A nanobody against a HicB family antitoxin

The binder covers a patch of the target where aromatic side chains on the strands lie between an acidic loop and a short helical stretch. The target is a type II toxin-antitoxin system HicB family antitoxin from Ignavibacteriota, possibly a single domain of it. The binder is a 112-residue nanobody, numbered sequentially along its chain. All structures and binding effects here come from computation, not measurement.

Target: MEAHLEIRIPVVVFKDEDDDIWYAYSPVLEITGYGENEDEAKASFEIVLQETIEYMVTHDTLEAELRRLGWKKAKGRQTPPAMETLLKKDEGLRRMMATQHSLSYRPVPVIQ

Starting binder: EVQLVESGGGLVQAGGSLRLSCVASGITLSGFFMAWYRQPPGNERDWVATIINGVTRYADSVKGRFTVSRDNAKNTLYLQMNSLEPEDTATYYCWDKLRRIWGQGTLVTVSS

Computed backbone of the complex, before any changes:
């Protein structure tokens, strides 16, 4: 299988009670999108995701940033930290997941 | 033992500026999911500003006058307040949105 395996990342979508704005956040990349509704927040997230990855590739910082974020590289493949692992070490994230939100997993096909 | 400590409040004339600080102790802030609130004398707490992982949003009453910033190395959140008005008189609190921790507050008094 020489095709790129699809890497999936968690994306948490929630509405902030203070500013009344929707946010889409991925803890494994610390990337955030926002908008006036859920769909806009998700669309914003995709743009920020693409721009962030392109920036890191262009500036040759991708591997260092993923390592800082807890990703593991084996046999040329990057693996994000498991959500379970993040929840064990991050009380703030556990609290976020205990409130009203939705969770989905989204592909990131360009990370090697 | 996890605490947020605000400082920088005081008495200032209308039109003046102040910078508030919120220093976190006992934790390292993982991304900034923080807010500033204020409680005017005899009134309820009102939302002022939010920072969610680098996205900043402001209440209409403070847009253009207040700016949130952060210093990750110092584990510190800032609120720069310019063009202060008597209506900005309040006790200002920082709020960790994920851990649901309030600071003790710092009083800002704006004289006319």

At the start, binder F33, I52 and V55 cover the target's aromatic rings, R57 and K97 pair with its loop aspartates, and L98 rests on its helix. Each round applies swaps to the template, meaning the best design so far.

Round 1. R57L replaces a CDR2 arginine that forms a salt bridge with target D19 and lies against I21, and R100F a CDR3 arginine that grazes target R95. Scoring the pair suggests about the same predicted binding, so the template stays. In a shifted pose, binder F100 settles on target G92 and R95, while L57 only brushes I21. Binder K97 picks up target D19, perhaps offsetting the lost bridge.

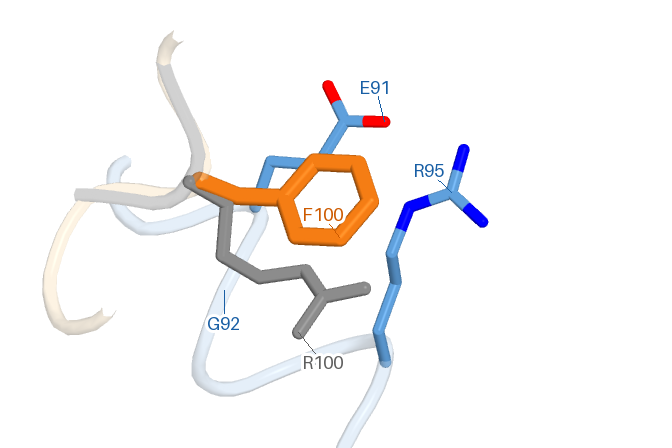
R100F near target E91, G92 and R95, with the old binder overlaid on the new pose, the old side chain gray, the new one orange and target residues blue. Dashes in these pictures mark polar contacts in a single prediction; only those that persist from model to model count as bonds in the text.

Round 2. N53D changes a CDR2 asparagine that hydrogen-bonds to target T32 and the E30 backbone, and R100I again replaces the arginine grazing target R95. Taken together, they appear binding-neutral in the model, and neither is kept. Binder D53 loses both bonds, but the pose shifts, I100 meets target G92, and binder T50 bonds to target D19. Gains and losses seem to cancel.

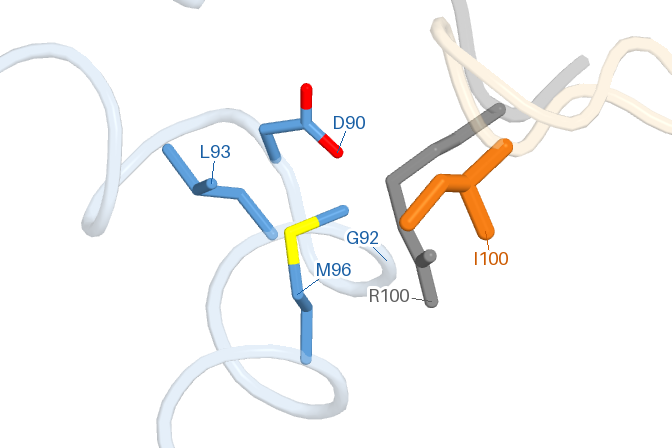
R100I near target D90, G92, L93 and M96, with the old binder overlaid on the new pose.

Round 3. The binder is altered by F33L, V55A and R99S. Its CDR1 F33 lies against target Y25 and M96, V55 against Y23 and Y34, and R99 skims D90, G92 and R95. The predicted grip loosens, and the swaps are dropped. No reliable pose emerges, though shrinking two hydrophobic side chains plausibly leaves the target's tyrosines less well covered.

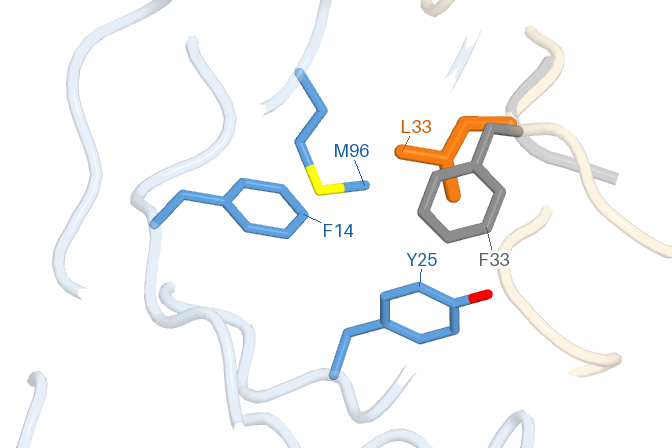
F33L overlaid on the earlier pose, near target F14, Y25 and M96.

Round 4. S30G and A35G trim two CDR1 residues, the serine faintly touching target E30 and D90 and the alanine D18. The variant is expected to associate less readily than the template and is discarded. Neither glycine holds a contact, the pose shifts, and binder F33 leaves target M96. Extra backbone flexibility may unsettle CDR1.

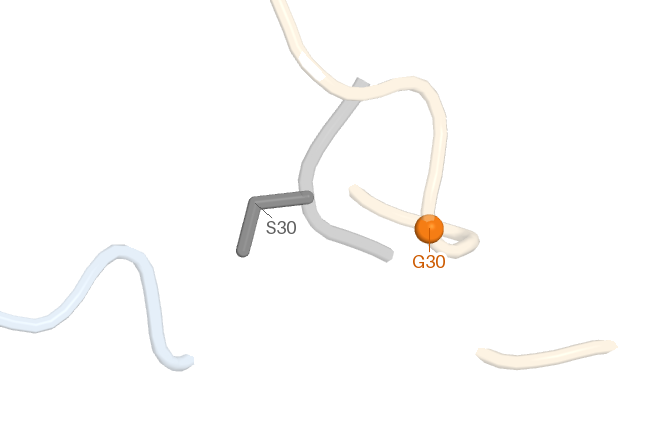
S30G, with the old binder overlaid on the new pose and no target residue close enough to draw.

Round 5. T50Y, I52R and R57L all fall in CDR2. Binder T50 skirts target D16, D18 and D19, I52 sits against F14, D16 and Y23, and R57 pairs with D19. The binder bearing them is predicted to stick worse, so the template stands. Its placement is uncertain. Bulk at 50 or charge at hydrophobic 52 could be responsible, since R57L was part of a neutral pair in round 1.

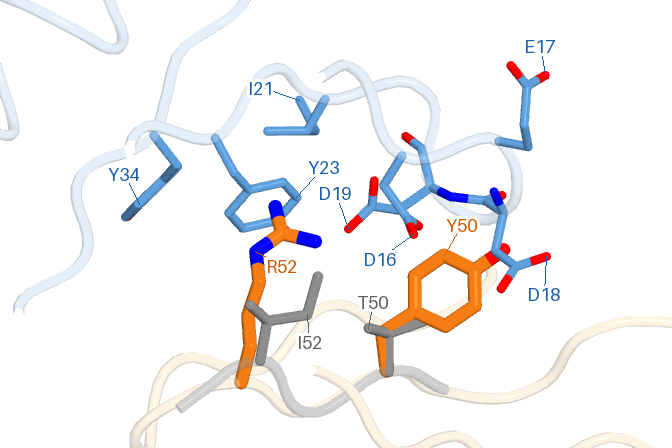
I52R and T50Y overlaid on the earlier pose, near target D16, D18, D19, Y23 and Y34.

Round 6. T50E replaces the threonine at the edge of the target's acidic loop, and V55T the valine against target Y23 and Y34. Scoring them suggests far poorer predicted binding, and both are dropped. There is no dependable pose to inspect, but a glutamate beside three target aspartates would be expected to repel them.

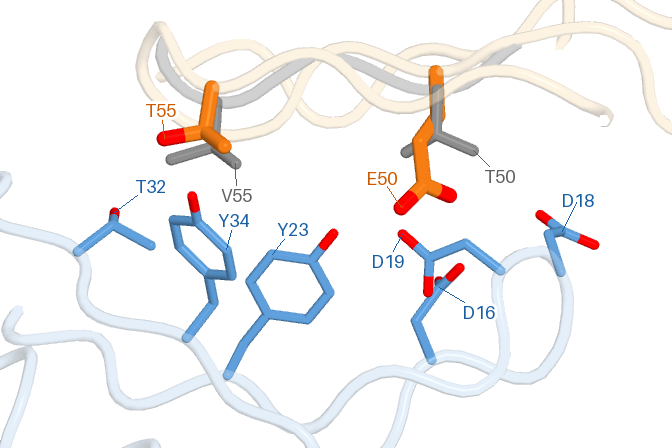
V55T and T50E overlaid on the earlier pose, near target D16, D18, D19, Y23, T32 and Y34.

Round 7. T50H revisits the threonine beside target D16, D18 and D19, while R100V replaces the arginine grazing target R95. Taken as a pair, they appear to disfavor modelled binding and are set aside. Again the pose is unresolved. Tyrosine, glutamate and histidine all outsize threonine, so room at binder position 50 may be limited, although none is tested alone.

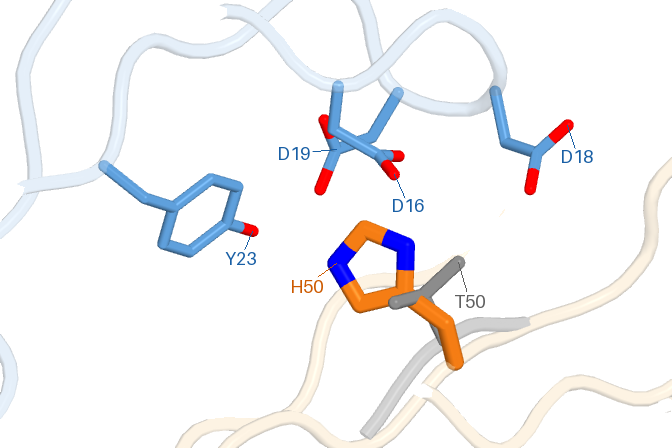
T50H overlaid on the earlier pose, near target D16, D18, D19 and Y23.

Round 8. The binder is altered by S30R, at the serine brushing target E30 and D90, and K97N, at the CDR3 lysine bridging target D16 and D18. Its computed grip weakens, and the template is unchanged. No trustworthy pose results. A short, neutral asparagine cannot form the lysine's salt bridges, which is a likely cost, though S30R may contribute.

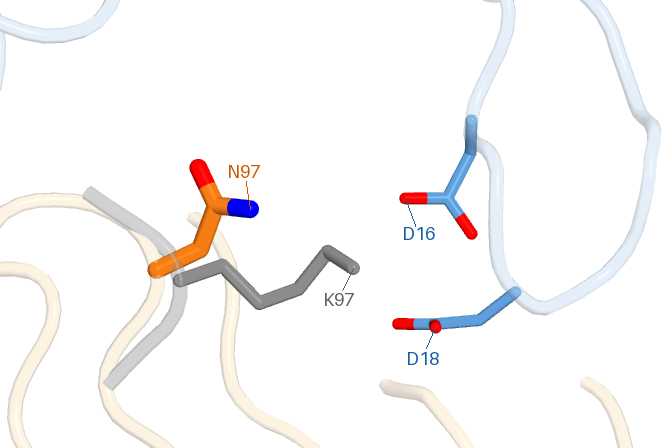
K97N overlaid on the earlier pose, near target D16 and D18.

Round 9. M34A changes a CDR1 methionine with no lasting target contact, I52L the isoleucine against target F14, D16 and Y23, and N53R the asparagine bonded to target E30 and T32. The variant is predicted to associate more readily and becomes the template. In a shifted pose, binder L52 lies against target F14, Y23 and T32, while A34 makes no steady contact. Binder R53 rests on and hydrogen-bonds to target Y25, makes a backbone hydrogen bond with T32, and forms a salt bridge with D90. Arginine's reach and charge seem well suited to a tyrosine with an acid nearby, but the three swaps share the credit.

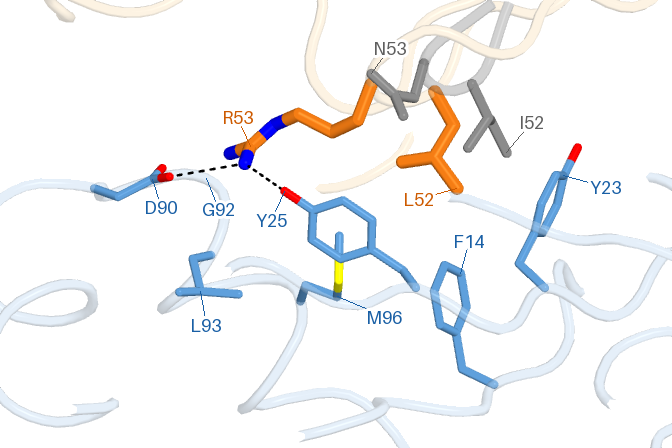
N53R and I52L among target F14, Y23, Y25, D90, G92, L93 and M96.

Round 10. V55T changes the valine now against target T32 and Y34, and R99K an arginine that pairs with target E91 while lying against like-charged R95. The binder bearing both is predicted to stick better and takes over as template. Binder K99 repeats the arginine's contacts. T55 keeps the valine's packing and adds a hydrogen bond to target T32, as a similarly shaped side chain with a hydroxyl can. This hints that T50E was the liability in round 6, though the template differed.

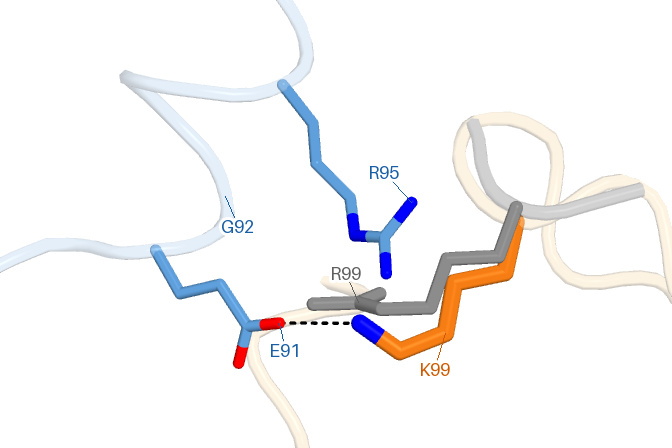
R99K beside target E91, G92 and R95.

Round 11. F32H replaces a CDR1 phenylalanine now nestled among target Y25, G92, L93 and M96, and L98V the CDR3 leucine against target G92, R95 and M96. Scoring these swaps suggests far poorer predicted binding, so neither is kept. The pose shifts and both new residues lose steady contact. A more polar ring and a shorter branch probably cannot cover the nonpolar face of the target's helix.

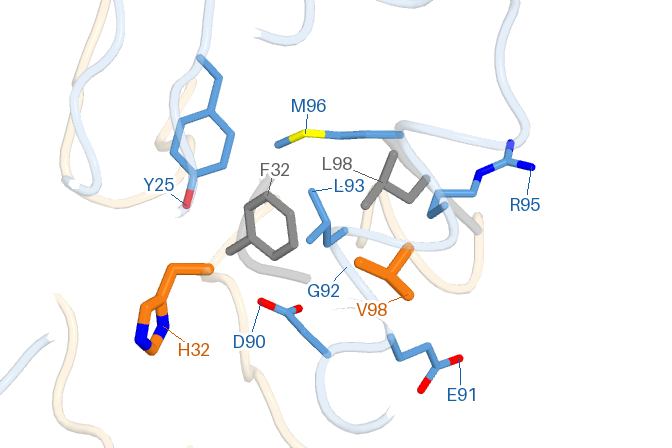
L98V and F32H near target Y25, G92, L93, R95 and M96.

Round 12. F32S removes that same ring from target Y25 and the helix, and T55Q lengthens the threonine bonded to target T32. Taken together, they appear to disfavor modelled binding strongly and are discarded. Binder S32 offers only a hydrogen bond to target R95, while Q55 still lies against T32 and Y34 without the threonine's bond. As in round 11, lost hydrophobic packing at binder position 32 is a likely cause.

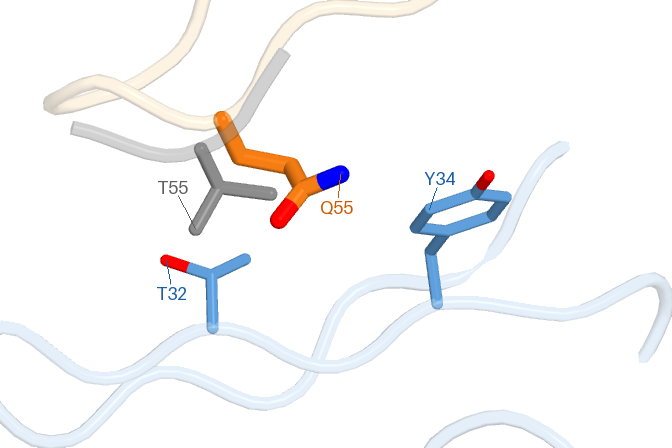
T55Q beside target T32 and Y34.

Round 13. The binder is altered by S30V, where the serine now touches target E91, and L98F, where the leucine rests on target G92, R95 and M96. Its predicted grip is greatly loosened, and the template holds. The binder adopts a different pose, with V30 out of contact and F98 against target F14, Y23, Y25, T32 and M96. That broad contact may come at the expense of the template's overall fit.

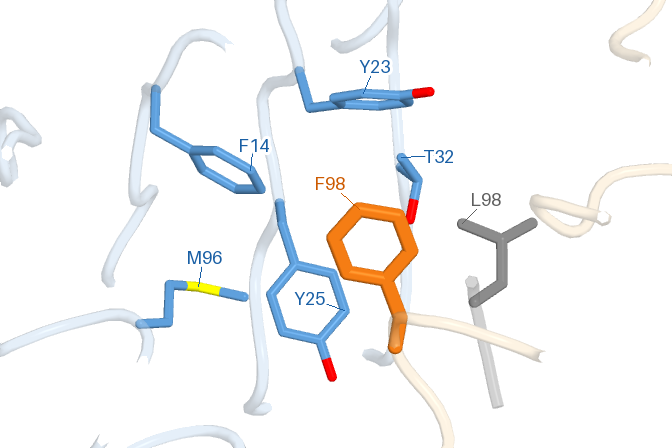
L98F near target F14, Y23, Y25, T32 and M96, with the old binder overlaid on the new pose.

Round 14. L98F again replaces the leucine on the target's helix, now with K99R at the lysine paired with target E91. The variant is expected to associate far less readily and is dropped. The pose again differs, with binder F98 on the target's aromatic strands and R99 paired with target E30. An earlier template accommodated R99, so the phenylalanine shared with round 13 is the likelier cause.

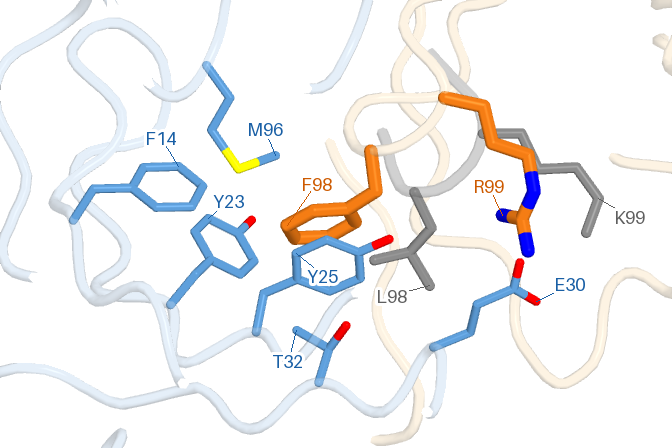
L98F and K99R near target F14, Y23, Y25, E30, T32 and M96, with the old binder overlaid on the new pose.

Round 15. L29D in CDR1 and G54E in CDR2 replace residues with no stable target contact. The binder bearing them is predicted to stick better and becomes the template. Binder D29 touches target E91 despite their like charges, and E54 makes no steady contact. Binder R57 regains its bridge to target D19, while T55 loses its bond to target T32. These contacts do not explain the gain.

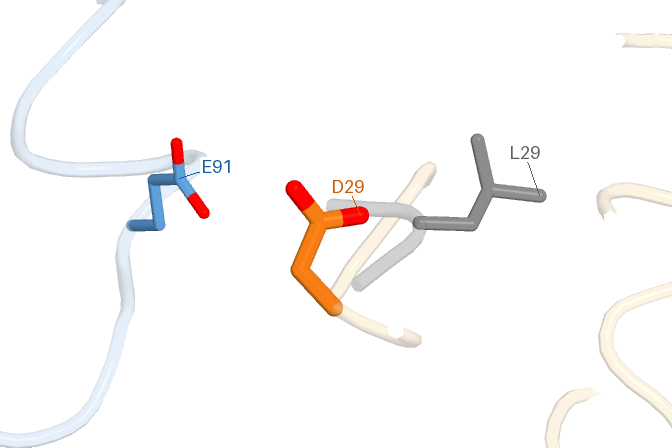
L29D beside target E91.

Round 16. S30L replaces a serine now hydrogen-bonded to target D90, and R100K an arginine now bridging target E17 and D18. Scoring the pair suggests poorer predicted binding, and neither is kept. Binder L30 loses contact, and K100 pairs only with target D18, perhaps because lysine's compact charged tip spans less than arginine's. Binder D29 and E54 also come near like-charged target D90 and E30, respectively. Any of these changes could contribute.

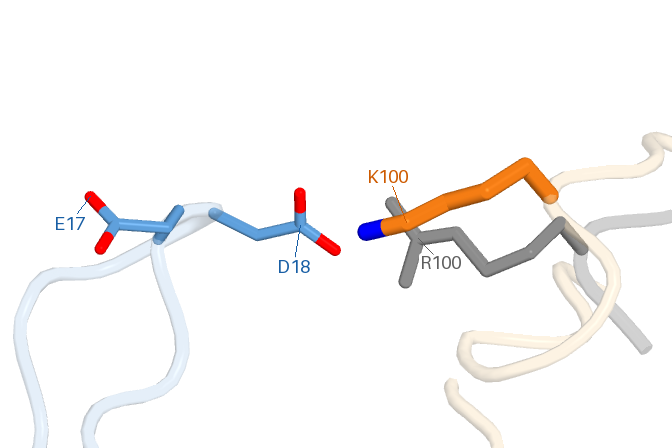
R100K beside target E17 and D18.

The best design is the round 15 template, carrying L29D, M34A, I52L, N53R, G54E, V55T and R99K. It is predicted to bind far better than the starting nanobody, and its interface is modelled with confidence.

Final binder: EVQLVESGGGLVQAGGSLRLSCVASGITDSGFFAAWYRQPPGNERDWVATILRETTRYADSVKGRFTVSRDNAKNTLYLQMNSLEPEDTATYYCWDKLKRIWGQGTLVTVSS

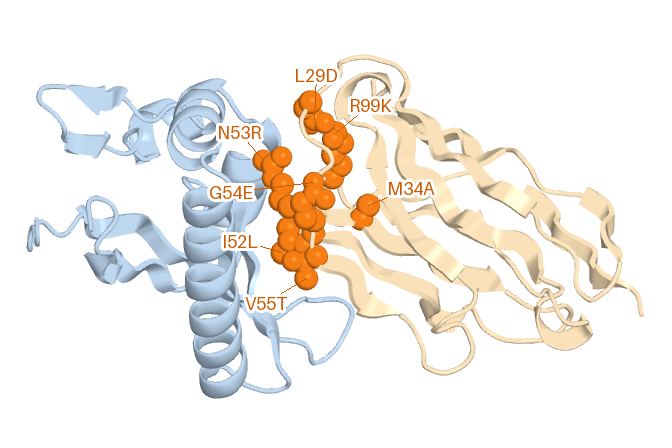
The final complex, with the target pale blue, the binder pale orange and side chains that differ from the start as orange spheres.

The predictions favor a hydrophobic center with positive charge facing the target's acids, though every swap is tested in combination. Binder F32 covers target Y25, G92, L93 and M96, and binder L98 fits against target G92, R95 and M96. Variants with a polar residue at 32, or a smaller or larger one at 98, show large predicted losses. Over the strands, the models favor binder F33 and L52 against target Y23, a compact T55 against target T32 and Y34, and a long, basic R53 reaching target Y25, E30 and D90.

At the target's acidic loop, the favored partners are binder K97 for D16 and D18, R100 for E17 and D18, and R57 for D19, although the two arginines appear replaceable in the starting design. The predictions also favor keeping a serine at binder position 30 to bond with target D90, and avoiding bulk or negative charge at binder position 50.